# Designing a nanobody against a ribonuclease HI family protein

The target, a ribonuclease HI family protein from a candidate division WOR-3 bacterium: MRKCELYIDGSSRGNPGEAGCGFVIYSEGKKLLEKSIYLGVKTNNEAEYFGLIEALKAAREVGCEEIMVYSDSELLVNQINGVYKVRALNLKPLRDEALSLLKFFKKWQITHINREQNFETDFLAKKVSKEGKDGKE

The starting nanobody, numbered sequentially along the chain: QVQLVETGGGLVQPGGSLRLSCTASGFIFTPPRRTWYRQAPGKQRELVAVILADGDSANYTDSVRGRFTISRDNTKNMVYLQMNSLKPEDTAVYYCNVAGGDSWGQGTQVTVSS

This is the structural model for those sequences.
């Protein structure tokens, strides 16, 4: 049974602004995969949700069966865990998509971590929001 | 079951140095993130440092940046905190942990006083 740890983050240069997300997947203490995705113009909270959604898709593709997700977004963590209601019209469909993807896994948990611990994924998310502006976008 | 044991604390004068060690058992695999926290009397436990699985990438809270260095030895399942230029404000019980860890050791006391 493959158990995976997923670290996710999203970053927007403004709220809304040029945005990116990033994630890293670990299993058995080793990094399986890391990815950065340019999102175009998004809010901070949308970028966080896209980080989660893309990480869950990738976790499924690499055969993760049980997952622990780490996020430095208290809003996202509490909305996914059902502690907060989702009132924002732009976030509700993203939350619903993430919950649908989570049902694929035999077990899942999502936990808030300190932003300083999440510096690896913060870098990945910020890198693509800048590269999208400077590069081929 | 994960067990965490912190050692290396003590009484030191301002400007001095200490090296903390964390032994951990009960992991099947090396955790991707290893951390140090500290808790001063009457205050909440706060993150001090974090190091990634590669042993090269680390981050610190601003109050210790440049003075403290976190390191890890994955073959021995050890993590260390080298503390230089210690200040009275660094006085606390120091704890090691992992990302999302909810079990704590007893910690090791660091006291910086004249």
């Amino acid at each position: 049974m493959r158990k995976c740890e997923l670290y996710i983050d999203g970053s927007s240069r403004g709220n809304p602004g040029e945005a990116g997300c990033g994630f890293v997947i670990y299993s058995e203490g080793k990094k399986l995969l890391e990815k950065s995705i340019y999102l175009g113009v998004k809010t901070n909270n949308e970028a966080e949700y896209f980080g989660l959604i893309e990480a869950l898709k990738a976790a499924r593709e690499v055969g993760c069966e049980e997952i622990m997700v780490y996020s430095d977004s208290e809003l996202l963590v509490n909305q996914i865990n059902g502690v907060y209601k989702v009132r924002a019209l732009n976030l509700k469909p993203l939350r619903d998509e993430a919950l649908s993807l989570l049902k694929f896994f035999k077990k899942w948990q999502i936990t808030h971590i300190n932003r300083e611990q999440n510096f690896e994924t913060d870098f990945l998310a910020k890198k693509v929001s800048k590269e999208g502006k400077d590069g081929k976008e | 079951q994960v067990q965490l044991v912190e050692t290396g604390g003590g009484l030191v004068q301002p400007g001095g140095s200490l090296r903390l060690s964390c032994t951990a058992s009960g992991f099947i695999f090396t955790p991707p993130r290893r951390t140090w926290y500290r808790q001063a009397p009457g205050k909440q436990r706060e993150l001090v440092a974090v190091i990634l699985a590669d042993g090269d990438s680390a981050n610190y809270t601003d109050s210790v940046r440049g003075r403290f260095t976190i390191s890890r030895d994955n073959t021995k399942n050890m993590v260390y905190l080298q503390m230089n230029s210690l200040k009275p404000e660094d006085t606390a019980v120091y704890y090691c942990n992992v990302a999302g860890g909810d079990s704590w050791g007893q910690g090791t006391q660091v006291t910086v006083s004249s």

All structures and binding outcomes here are computational predictions, not experimental measurements.

## Round 1

How does L52A in the binder's CDR2 affect binding?

It is predicted to be deleterious. L52 packs against the target's F119 and E120, while the alanine variant has no reliable pose. A lone methyl group probably covers too little of this helical surface.

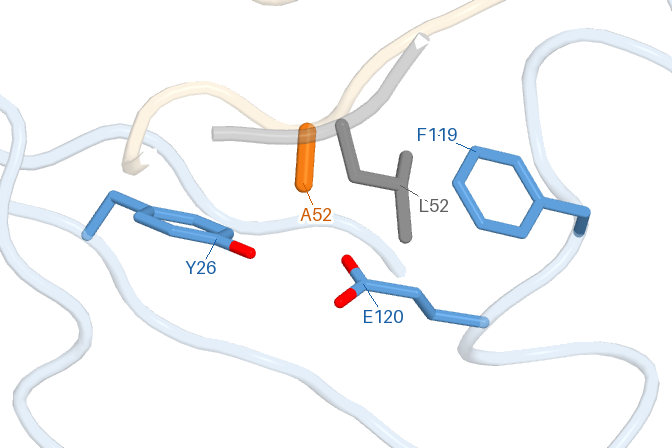
L52A near target Y26, F119 and E120, with the old side chain gray, the new one orange and target residues blue. Dashes in these pictures mark polar contacts in a single prediction; the text goes by what most predictions agree on, which may be fewer bonds.

## Round 2

What happens with L52N?

This mutation is expected to reduce affinity, and the binding pose becomes uncertain. Asparagine is close to leucine in size, but its polar amide may be a poor partner for the ring of target F119.

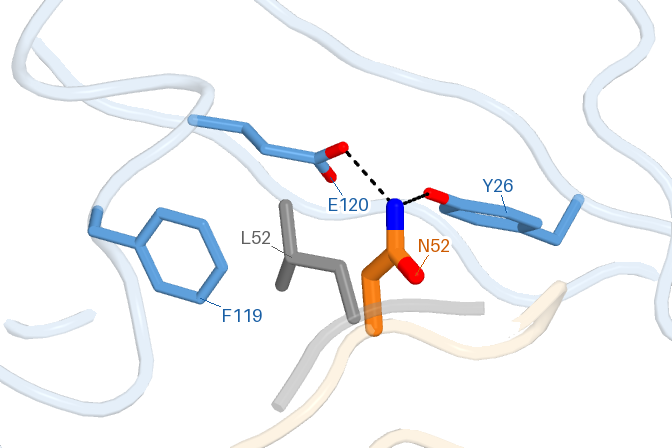
L52N near target Y26, F119 and E120.

## Round 3

What does F29Q/R33G/A58S do?

It is predicted to diminish binding greatly, with no dependable placement of the nanobody. In the template, CDR1's F29 rests on target E28, and A58 only grazes F119. R33 packs on target Y7, hydrogen-bonds to the Q117 backbone and forms a salt bridge with E120. Removing that side chain is a plausible cause, though the combination cannot establish it.

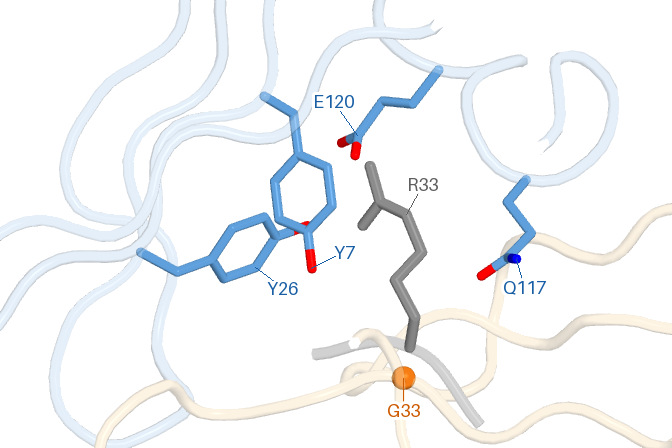
R33G laid onto the template's pose, with target Y7, Y26, Q117 and E120.

## Round 4

How does R33A/A53S/S57A compare with the template?

It is far inferior by the score, and its pose is unresolved. R33 is shortened again, while CDR2 changes at A53, lightly touching target Y26 and G29, and at S57, lying against F119. The resemblance to round 3 suggests that position 33 needs a substantial side chain.

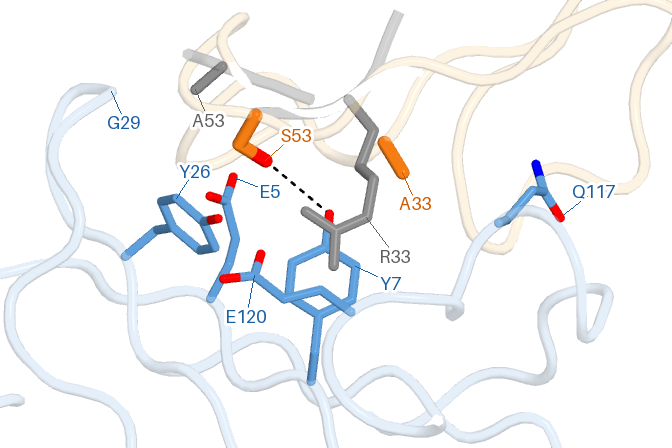
R33A and A53S among target E5, Y7, Y26, G29, Q117 and E120.

## Round 5

What follows from L52S/A58P/N59H?

The combination is computed to be unfavorable and yields no trustworthy pose. It replaces both L52 and N59, which hydrogen-bonds to the target's E116 backbone and packs on F119. Proline also restricts the CDR2 backbone, so any of the three could be responsible. The starting design remains the template.

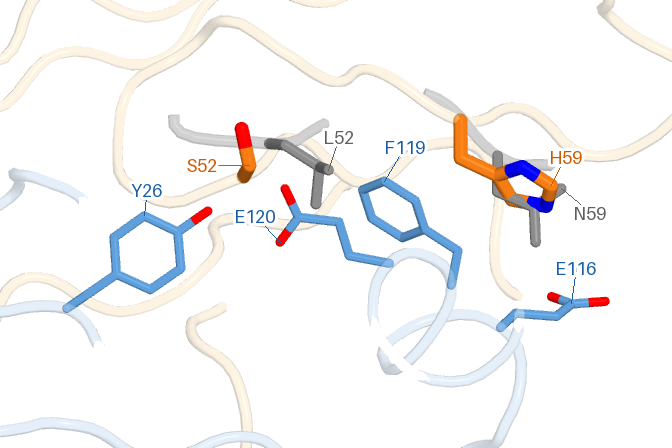
L52S and N59H near target Y26, E116, F119 and E120.

## Round 6

What is the effect of R33W?

A large reduction in affinity is expected, and the model cannot place the binder with confidence. Tryptophan cannot reproduce the salt bridge to target E120, and its rigid rings may fit poorly beside Y7. Bulk alone apparently does not satisfy this position.

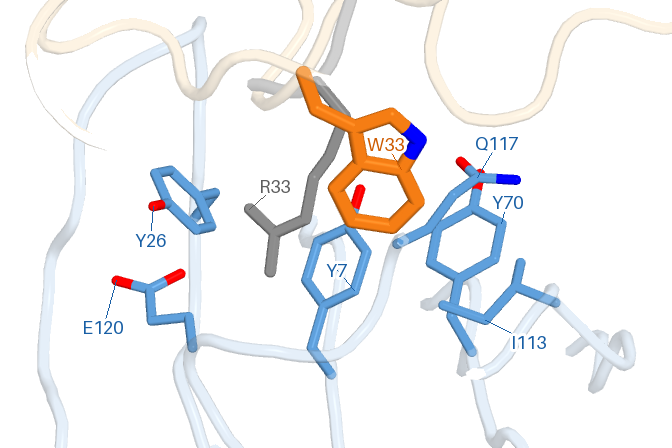
R33W laid onto the template's pose, with target Y7, Y26, Y70, I113, Q117 and E120.

## Round 7

How does T35K in CDR1 fare?

It is predicted to be strongly deleterious, leaving the pose in doubt. The compact T35 sits against target Q117, which also contacts the binder's Y37, L47 and V50. A long, charged lysine probably has little room in this cluster.

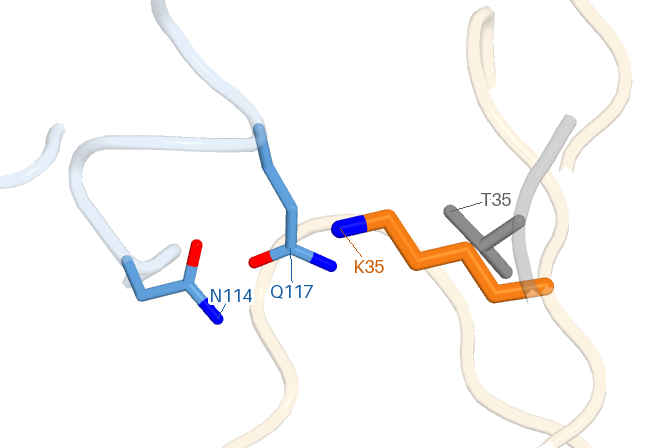
T35K beside target N114 and Q117.

## Round 8

What does L52T do?

It is predicted to boost binding greatly and becomes the template. Threonine keeps leucine's packing on target F119 and E120. Elsewhere, binder F29 gains contacts with target K3, E5 and E66, while P32 loses its packing on E5 and Y26, and A99 on Y7.

Threonine's short, beta-branched side chain may let the binder settle differently while retaining nonpolar surface that alanine, asparagine and serine supply less well. The local contacts alone do not explain so large a gain.

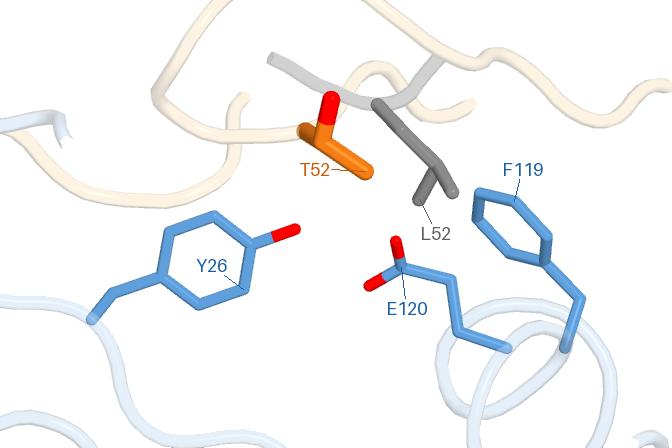
L52T near target Y26, F119 and E120.

## Round 9

What happens when T35S/A53T/S57D is added?

The result is computed to be highly unfavorable. S35 hydrogen-bonds to target Q117, and T53 adds a hydrogen bond to E5 while keeping contact with Y26 and G29. However, D57 largely loses serine's packing on F119. Binder F29 also loses target E5 and I67, and T30 loses E5.

A new negative charge near the target's acidic helix may be costly, although no mutation is isolated. Extra hydrogen bonds do not guarantee a better prediction.

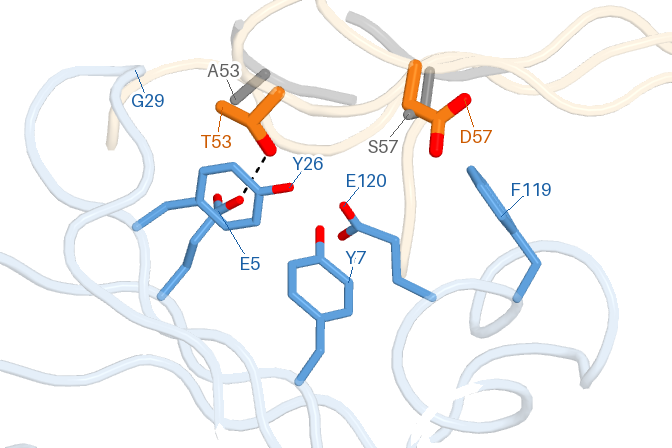
A53T and S57D among target E5, Y7, Y26, G29, F119 and E120.

## Round 10

How does N59Y in CDR2 change the prediction?

It is expected to enhance affinity and is carried forward. Tyrosine gives up asparagine's hydrogen bond to the target's E116 backbone and packs against both E116 and F119. Its broad ring likely covers this helical surface well enough to outweigh that loss, along with the lost packing of binder T30 on target E5.

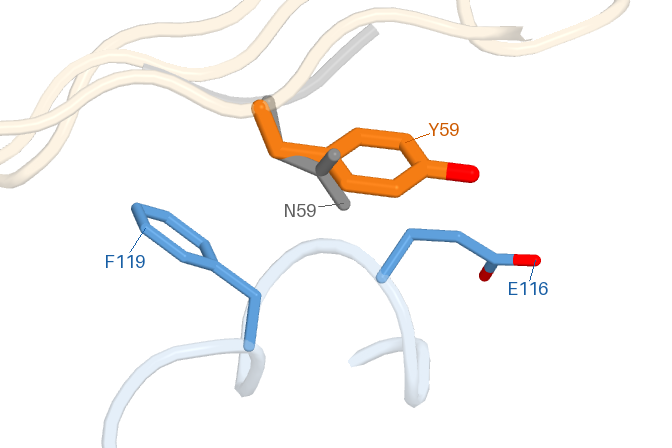
N59Y beside target E116 and F119.

## Round 11

What does P32G/R33V/A53P bring?

The trio is predicted to be beneficial and joins the template. Where P32 only brushes target E5, G32 makes a backbone hydrogen bond to it. V33 gives up arginine's bonds to Q117 and E120, but keeps packing on Y7 and adds a backbone hydrogen bond there. P53 contacts target Y7 and Y26, in place of alanine's Y26 and G29. Binder T30 and T35 gain hydrogen bonds to E5 and Q117, respectively, while T52 loses E120.

Flexible glycine and strand-favoring valine may help CDR1 lie along the target's strand, though the credit cannot be divided. The salt bridge is evidently dispensable in this setting.

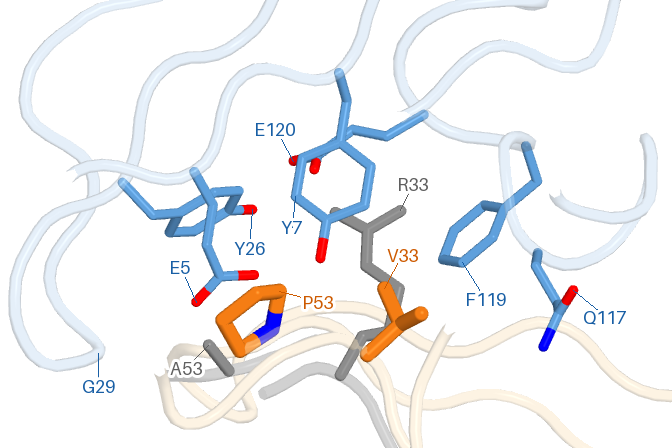
R33V and A53P among target E5, Y7, Y26, G29, Q117, F119 and E120.

## Round 12

What is the consequence of F29S?

It is predicted to be neutral, so the template keeps F29. The ring packs on target K3, E66, I67 and M68, whereas serine only skims K3 and M68. The hydrogen bonds from binder T30 to E5 and Y37 to Q117 also disappear. The contacts do not explain why these losses cost so little.

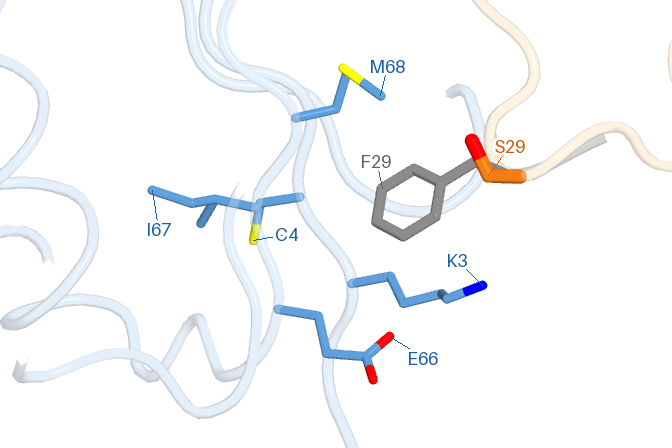
F29S near target K3, C4, E66, I67 and M68.

## Round 13

How does F29L/A99Y/G100P perform?

It is far inferior to the template by the score. L29 holds no lasting contact with the target. In CDR3, Y99 keeps alanine's contact with target Y70 and adds I113, while P100 trades glycine's faint contacts with T111, H112 and I113 for packing on M68. Binder Y37 loses its hydrogen bond to Q117.

Since serine is tolerated at 29, the bulkier, stiffer CDR3 is the likelier cause, though this remains an inference.

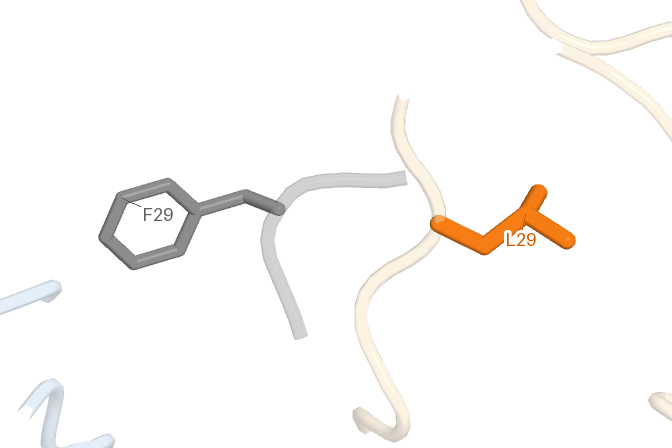
F29L with the old binder laid onto the new pose, where no target residue is close enough to be drawn.

## Round 14

What does D54N in CDR2 change?

Predicted binding is essentially unchanged, and D54 stays. Both residues pack on target Y26, and N54 adds a backbone-to-backbone hydrogen bond with G29. Neither that bond nor the charge appears to matter much.

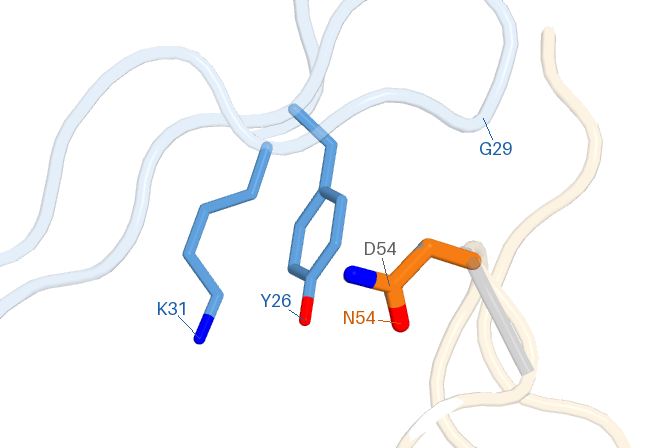
D54N near target Y26, G29 and K31.

## Round 15

What about F29W?

It is computed to be neutral and is not adopted. Tryptophan covers the same target residues as phenylalanine: K3, E66, I67 and M68. Together with F29S, this suggests a patch that is insensitive to side-chain size.

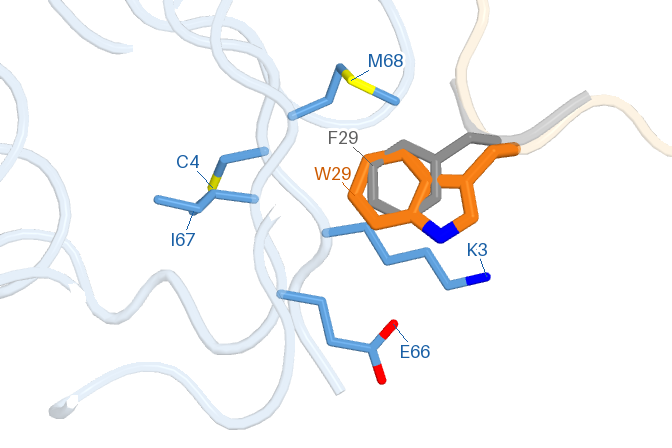
F29W near target K3, C4, E66, I67 and M68.

## Round 16

How does V33I compare?

Affinity is expected to stay about the same, so V33 remains. Isoleucine preserves the packing and backbone hydrogen bond with target Y7 and also reaches Q117. Either beta-branched hydrophobic residue seems to fit.

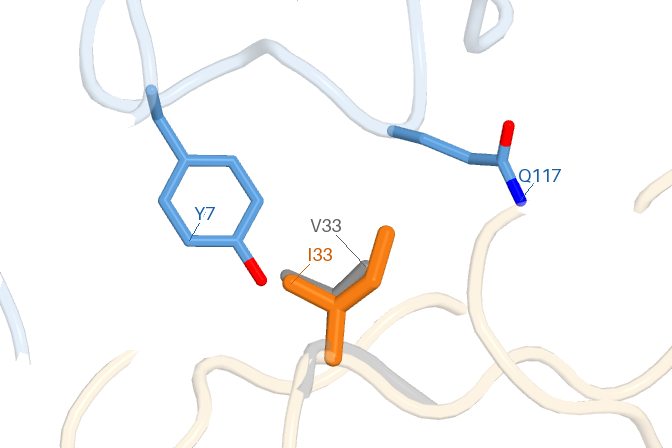
V33I beside target Y7 and Q117.

## What this target wants

The best design carries P32G/R33V/L52T/A53P/N59Y. It has a confidently modelled interface and is far superior to the start by the score.

Its sequence: QVQLVETGGGLVQPGGSLRLSCTASGFIFTPGVRTWYRQAPGKQRELVAVITPDGDSAYYTDSVRGRFTISRDNTKNMVYLQMNSLKPEDTAVYYCNVAGGDSWGQGTQVTVSS

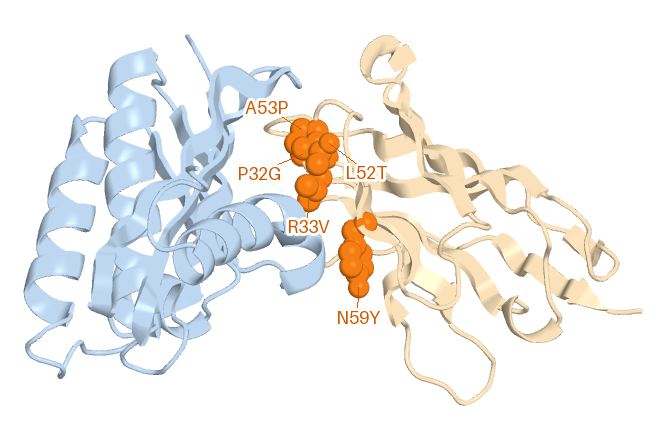
The final complex, with the target pale blue, the binder pale orange and side chains that differ from the start as orange spheres.

The predictions favor a CDR1 that hydrogen-bonds to the target's E5 and Y7 through T30 and the backbone of positions 32 and 33. Valine or isoleucine suits 33 alongside G32 and P53, the latter packing on target Y7 and Y26. At the target's helix, they favor threonine at 52 and tyrosine at 59, which join V50 and S57 around F119, while the compact T35 and framework Y37 hydrogen-bond to Q117. Binder positions 29 and 54 tolerate the single substitutions tried.

The predictions argue against alanine or asparagine at 52, tryptophan at 33 and lysine at 35. Glycine or alanine at 33, aspartate at 57 and a bulkier, stiffer CDR3 also look unfavorable, though each appears only in combination with other mutations.